# Nanobody variants against Cellulomonas adenylyl-sulfate kinase

Target, adenylyl-sulfate kinase from Cellulomonas: MHDVHSTSGSRPALVVLGGLPGSGKTTLARGVARALRAVHVRVDTVEQAVLHSSLGVPAVAEAGYAAAMGVAADNLRLGLDVVADSVNPVAASQDGWRWVGAESGARVVEILVVCTDPVAHRGRVEGREADIPGHVQPTWEGVATTELDAWASAAVLDTAGATPEESVAAALALVARER

Starting nanobody (VHH): EVQLVESGGGLVQPGGSLRLSCAASGFTPDDYVEYWVRQAPGKGLEWVATIISDGSTTYYVDSVKGRFTISRDNAKKSLYLQMNSLRAEDTAVYYCARIDLPPDVGIFSVAPNTYRGQGTLVTVSS

The predicted pose of the binder on its target:
């Protein structure tokens, strides 16, 4: 017998965000996480912690994604919604999040966040301040030359010209559409 | 012409209730999301609540959860916000808004598909 407040969507949601720096992705992740009361798992946070640790490593490779995926899986298995916040530049990371969802009994919602106004996108990249201490921000040249693997299963959400509130509302609609 | 018109704002004492309405016209898409945002004096916009076009899925900012209820009457094309247990910090201009969701093709551009009304003032004061 299901809880009175349970629905067919009692499975936790794994909301996987991707996108280049400056697309609006992390702002969107925070808004969606607040609305869902979801755990916000930000790969940058994990990577910066490892880079600034006593391990003394020069790079983290896939370790940040692997750790973030483990944290996400633990929380999904508790029935908590998770918003996974990272660039997701390669098919391997995109596939990895799908595997986390499958293995954790979660429904997976994939959103690629873009900003199709290049002037606005550049302004966001160049105007950013670090919100993770010591995190070196990318340059516009670095962002502009980054290519992402195709992500056919993701809905593509364009934030150009939108307020954060409008973008969050749109993302929540995409999350609910997948129920 | 696409229009959203809010009504139902006014002056109310703390602990009181108000029901805001938003009438929508000129829209043709079947798939959309509707929401309320508010702007307190001297503050930026704050998202309040969202309802998905199927009417069954709703989301709320933590500060209003349990006190506010978003709903819709599809036959009347009207969006509502029932506000109970009002507090002074709920004082704001409330705007209804709508985002039309395109069919499942290509890039979903938020800005050109977003509409917002003129707002209705809610004042919670002794």
């Amino acid at each position: 017998m299901h809880d009175v407040h349970s629905t067919s969507g009692s499975r936790p949601a794994l909301v996987v965000l991707g996108g280049l720096p400056g697309s609006g992705k992390t702002t969107l992740a925070r808004g969606v996480a607040r609305a869902l009361r979801a755990v916000h798992v930000r790969v940058d946070t994990v990577e910066q912690a490892v880079l600034h640790s006593s391990l003394g490593v020069p790079a983290v490779a896939e370790a940040g994604y692997a750790a973030a995926m483990g944290v996400a899986a633990d929380n999904l298995r508790l029935g908590l919604d998770v918003v996974a916040d990272s660039v997701n530049p390669v098919a391997a990371s995109q596939d990895g999040w799908r595997w986390v969802g499958a293995e954790s009994g979660a429904r997976v919602v994939e959103i690629l966040v873009v900003c199709t106004d290049p002037v606005a996108h550049r302004g966001r990249v160049e105007g950013r301040e670090a919100d993770i201490p010591g995190h070196v921000q990318p340059t516009w040249e670095g962002v502009a030359t980054t290519e992402l693997d195709a992500w056919a299963s993701a809905a593509v959400l364009d934030t150009a010209g939108a307020t954060p509130e409008e973008s969050v509302a749109a993302a929540l609609a995409l999350v609910a559409r997948e129920r | 012409e696409v229009q959203l018109v809010e009504s139902g704002g006014g002056l109310v004492q703390p602990g009181g209730s108000l029901r805001l309405s938003c009438a929508a016209s000129g829209f043709t898409p079947d798939d959309y999301v509707e929401y309320w945002v508010r702007q307190a004096p001297g503050k930026g916009l704050e998202w309040v609540a969202t309802i998905i076009s199927d009417g069954s899925t709703t989301y709320y900012v933590d500060s209003v959860k349990g006190r506010f209820t978003i709903s819709r009457d599809n036959a009347k094309k009207s969006l509502y916000l029932q506000m109970n247990s009002l507090r002074a910090e709920d004082t704001a201009v409330y705007y209804c808004a709508r985002i039309d969701l395109p069919p499942d093709v290509g890039i979903f551009s938020v800005a050109p598909n977003t509409y917002r009304g003129q707002g209705t003032l809610v004042t919670v004061s002794s």

The site comprised a target helix running from E165 to R177, the strand A155 to D158, the loop between them, and a patch at A35 to R37. The nanobody's CDR3 lay along the strand and helix, while CDR1, CDR2 and the framework covered more of the helix and the patch.

All structures and binding outcomes here came from a predictive model, not from experiments. Numbering is sequential along each chain. Below, target residues are marked as such, and all others are the nanobody's.

## P102→Y and G106→M

In CDR3, P102 grazed target R177 and G106 grazed target V156. Swapping both was predicted to be harmless, and the starting design remained the current lead. Y102 found no lasting contact and M106 still only brushed target V156, so the added bulk apparently went unused.

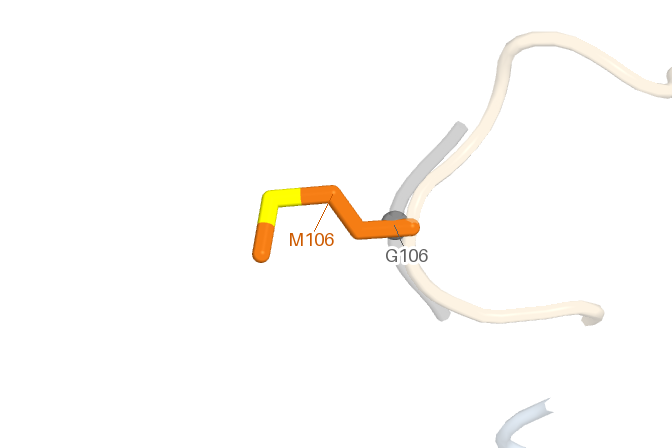
G106→M, with the old side chain gray and the new one orange; target residues, blue in other close-ups, are too distant to appear. These views use one predicted model apiece and draw its polar contacts as dashes; a bond that most other predictions lack is treated as absent in the text.

## I107→L and F108→L

I107 rested on target V156 and D158, while F108 made backbone hydrogen bonds to both and touched target A170. The design scored level with the current lead and was set aside. L107 lost target D158, but L108 kept the backbone bonds, which evidently did not require a ring.

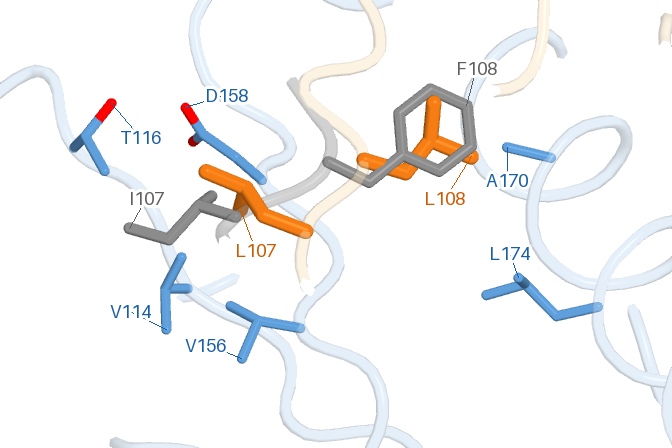
I107→L and F108→L beside target V156, D158 and A170.

## V110→R

V110 in CDR3 sat among target L157, A162, E166, S167 and A170, its backbone bonded to target D158. Arginine brought a large predicted loss. No reliable pose emerged, probably because a long, charged side chain could not fit this small pocket.

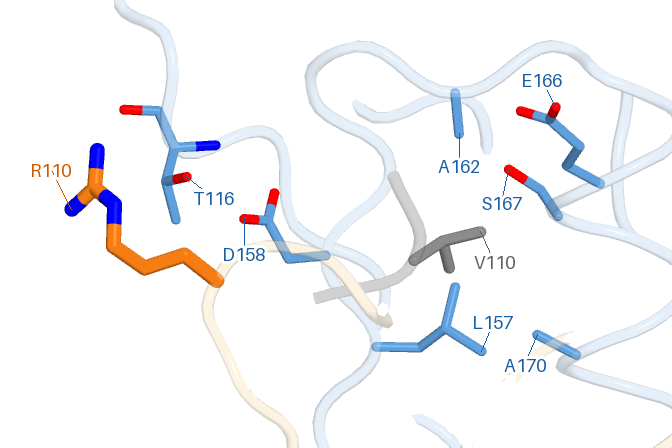
V110→R laid onto the earlier pose, among target L157, A162, E166 and A170.

## I107→Y and F108→L

These swaps again replaced I107 and F108, which lay along target V156 and D158. The design scored above the current lead and took its place. Y107 touched both residues, L108 kept its backbone bonds, and G106 gained one to target V156. The double-leucine design also had that bond and differed only at 107, so tyrosine's broader coverage of the strand likely explained the gain.

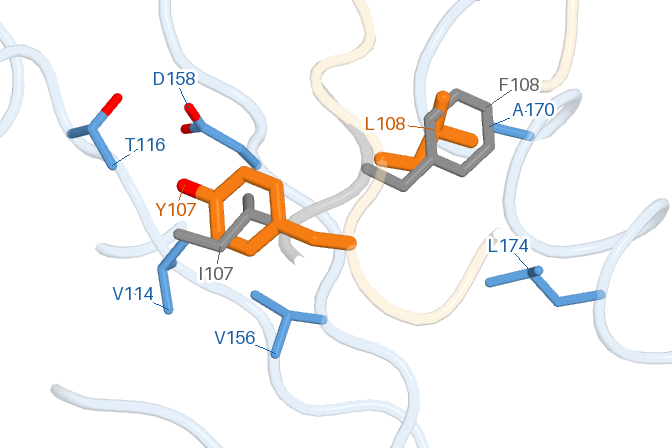
I107→Y and F108→L beside target V156, D158 and A170.

## Y59→I and V110→T

Y59 in CDR2 lay against target A35, L36 and L172, and V110 filled its pocket. Predicted affinity was far lower, with no dependable pose. Burying threonine's hydroxyl or removing the ring could each have been costly, and the pair did not separate them.

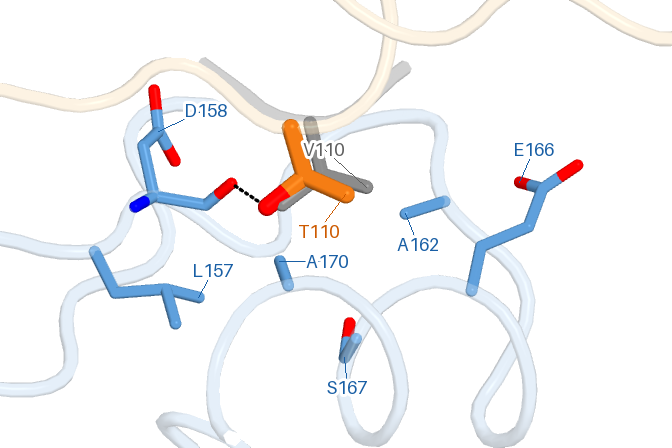
V110→T among target L157, A162, S167 and A170.

## V105→L

V105 in CDR3 only skimmed target A155 and R177. Leucine was predicted to be helpful, and this design became the current lead. L105 settled against target L174 and R177, and L108 picked up target L157. The longer side chain presumably reached helix surface that valine could not.

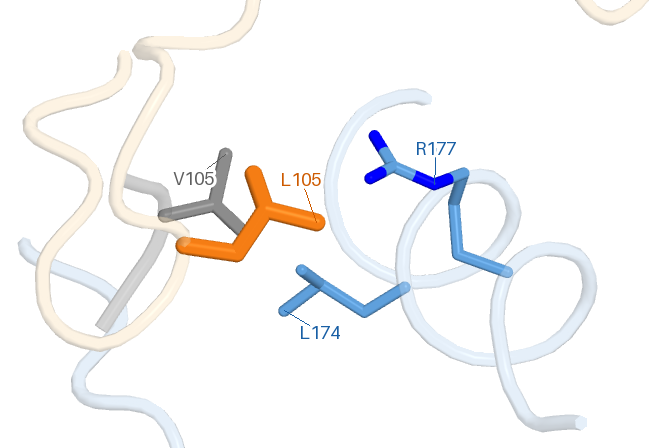
V105→L beside target L174 and R177.

## I99→D

I99 in CDR3 covered target A169 and A170. The aspartate design was far inferior by the score and could not be placed with confidence. A carboxylate probably suited neither the nonpolar alanines nor the nearby charge of target E166.

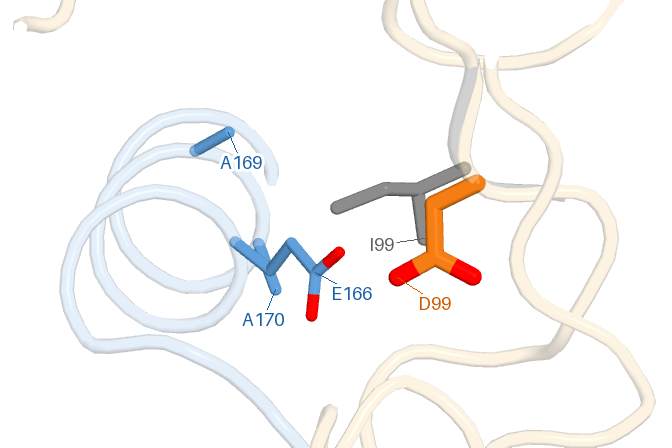
I99→D laid onto the earlier pose, near target E166, A169 and A170.

## T50→Y

T50 in CDR2 made marginal contact with target A169 and L172. Tyrosine was predicted to be very harmful. The pose became uncertain, suggesting that there was no room for a ring despite the light contact.

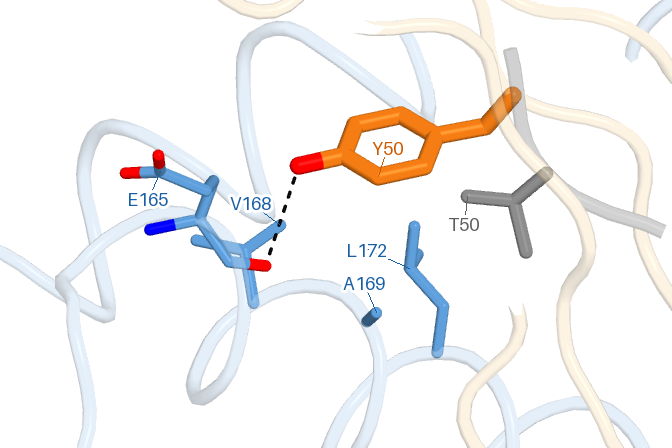
T50→Y near target E165, V168, A169 and L172.

## V110→P

V110 combined pocket packing with a backbone bond to target D158. With proline, the design scored far below the current lead and had no trustworthy pose. Proline lacks an amide hydrogen and restricts the backbone, so it may have disrupted pairing with the strand.

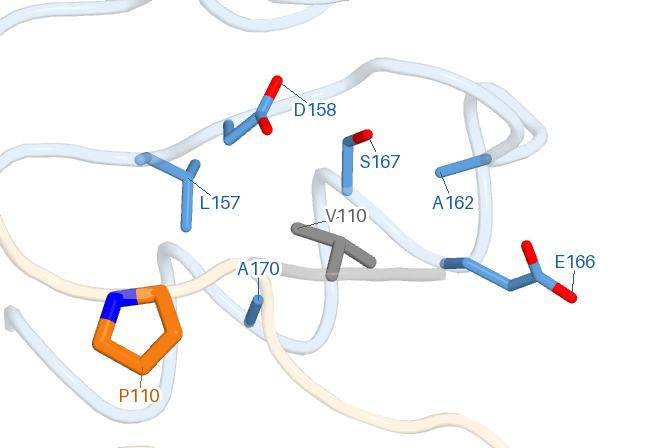
V110→P laid onto the earlier pose, near target L157, D158 and S167.

## V33→I and T114→Y

V33 in CDR1 touched target A173, and T114 in CDR3 touched target E166. Enlarging both gave a large predicted loss. No convincing pose remained; crowding against the helix at either position was a plausible cause.

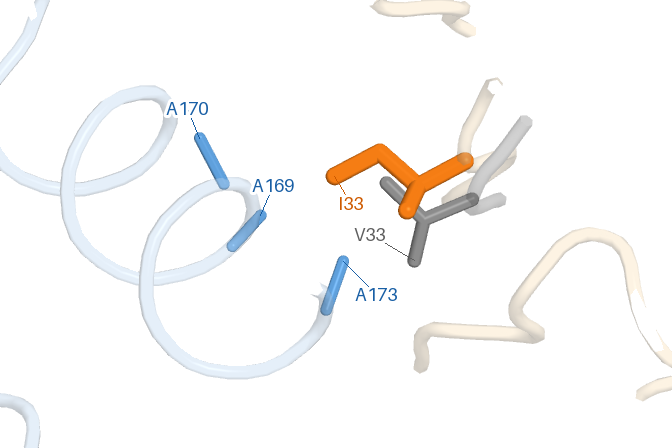
V33→I near target A169, A170 and A173.

## S56→R and T114→N

S56 in CDR2 had no stable target contact, while T114 leaned on target E166. This design was superior by the score and became the current lead. N114 kept the contact and added a hydrogen bond to target E166, whereas R56 found no partner. That pointed to the amide as the likelier contributor, though neither swap was tried alone.

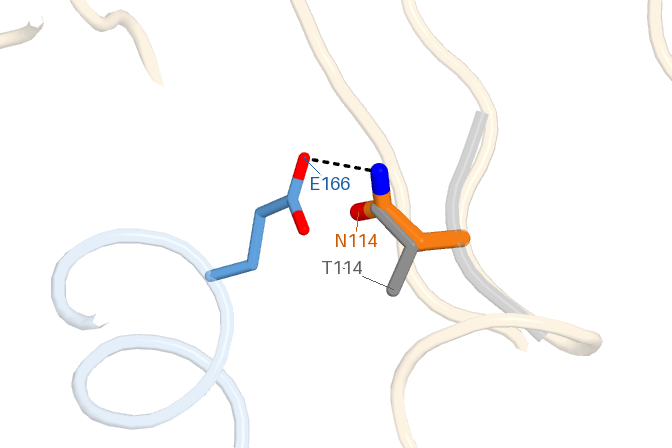
T114→N beside target E166.

## I99→L

I99 still lay over target A169 and A170. Leucine left predicted affinity about the same and was not carried forward. L99 held only target A170, but keeping an aliphatic side chain seemed sufficient, in contrast to aspartate.

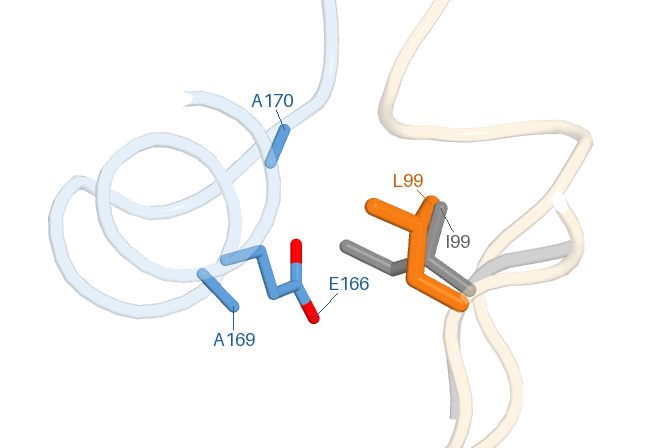
I99→L near target E166, A169 and A170.

## L105→P and N114→T

L105 contacted target L174 and R177, and N114 bonded to target E166. The pair was predicted to be harmful. P105 lost target L174 and T114 lost the hydrogen bond, either of which could account for the drop.

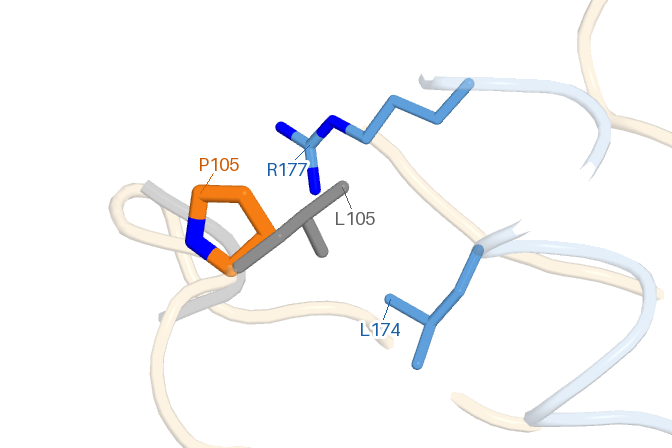
L105→P beside target L174 and R177.

## Y107→V and L108→F

Y107 spanned target V156 and D158, and the L108 side chain met target L157. The design scored below the current lead. F108 added target A170, but V107 no longer reached target D158 and L105 left target L174. Those losses may have outweighed the new contacts.

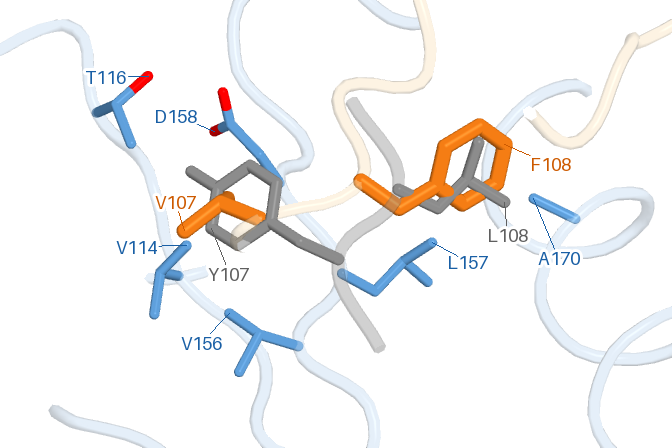
Y107→V and L108→F near target V156, L157, D158 and A170.

## Y59→D and Y107→H

Y59 covered target A35, L36 and L172, and Y107 lay on the strand. Replacing both made predicted affinity much lower. D59 retained only target A35, H107 only target V156, and the framework salt bridge from D62 to target R37 disappeared. The interface probably suffered in both regions.

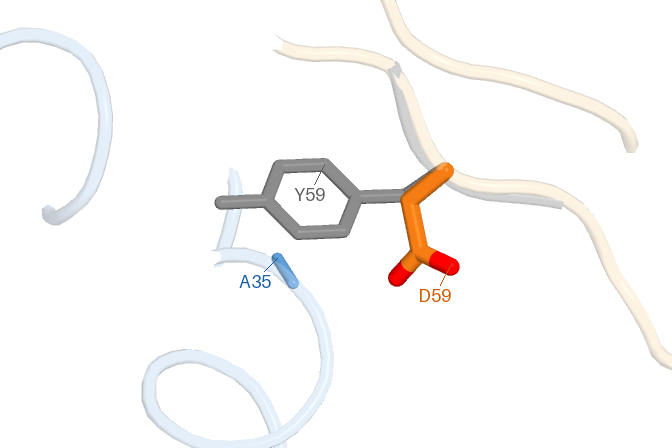
Y59→D beside target A35, with the old binder laid onto the new pose.

## L105→P and L108→F

L105 rested on target L174 and R177, and L108 on target L157. The result was inferior by the score. F108 again added target A170, but P105 made only glancing contacts. Both P105 designs lost target L174, consistent with a need for leucine's reach, although each carried a second swap.

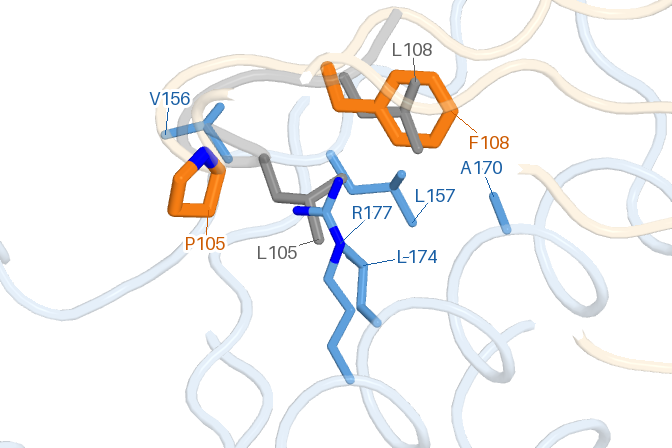
L105→P and L108→F near target L157, A170, L174 and R177.

## T58→V and V110→A

T58 in CDR2 had no persistent target contact, while V110 occupied the pocket. The predicted loss was large. V58 stayed out of contact, and A110 kept the backbone bond but otherwise touched only target S167. An underfilled pocket was the likelier cause, though V58 could not be excluded.

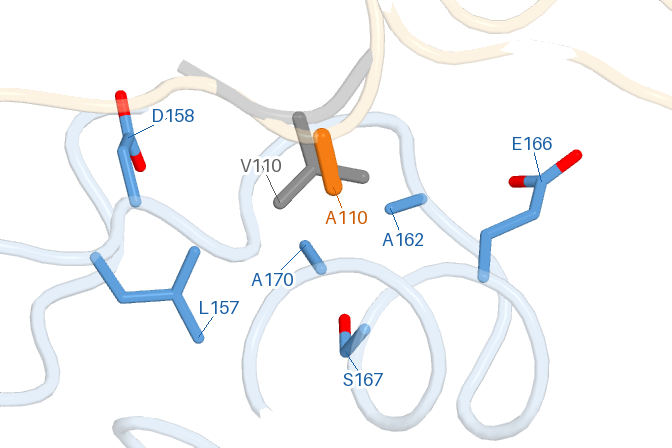
V110→A among target L157, D158, A162, S167 and A170.

## The best design: S56→R, V105→L, I107→Y, F108→L and T114→N

The design carrying these swaps scored far above the start, and its interface was predicted with confidence.

Final sequence: EVQLVESGGGLVQPGGSLRLSCAASGFTPDDYVEYWVRQAPGKGLEWVATIISDGRTTYYVDSVKGRFTISRDNAKKSLYLQMNSLRAEDTAVYYCARIDLPPDLGYLSVAPNNYRGQGTLVTVSS

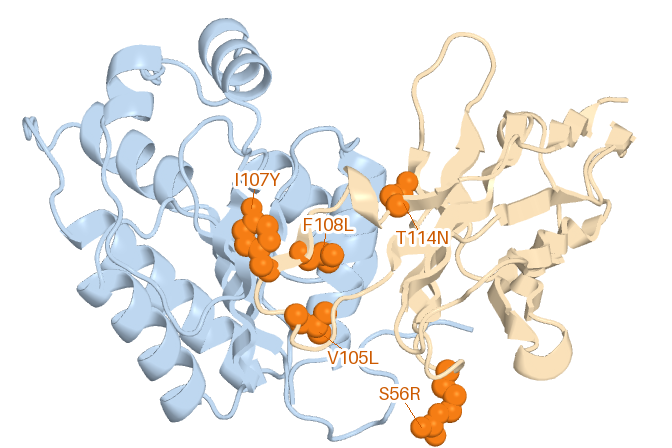
The final complex, with the target pale blue, the nanobody pale orange and the changed side chains as orange spheres.

## What the target wants from a binder

The predictions favored a CDR3 whose backbone paired with target V156 and D158 through positions 106, 108 and 110. Valine at 110 suited the pocket between strand and helix; every design that replaced it fared far worse, including the lone swaps to arginine and proline.

Around that core, they favored tyrosine at 107 across the strand, leucine at 105 against target L174 and R177, and isoleucine or leucine at 99 on the alanine-rich helix face. Leucine at 108, asparagine at 114 bonding to target E166, and tyrosine at 59 also belonged to the best design, though their support came only from paired swaps.

The predictions disfavored charge at the nonpolar contacts of 99 and 110, and a bulky ring at 50. Paired swaps also argued against proline at 105, smaller residues at 59 or 107, and enlarging 33 and 114 together.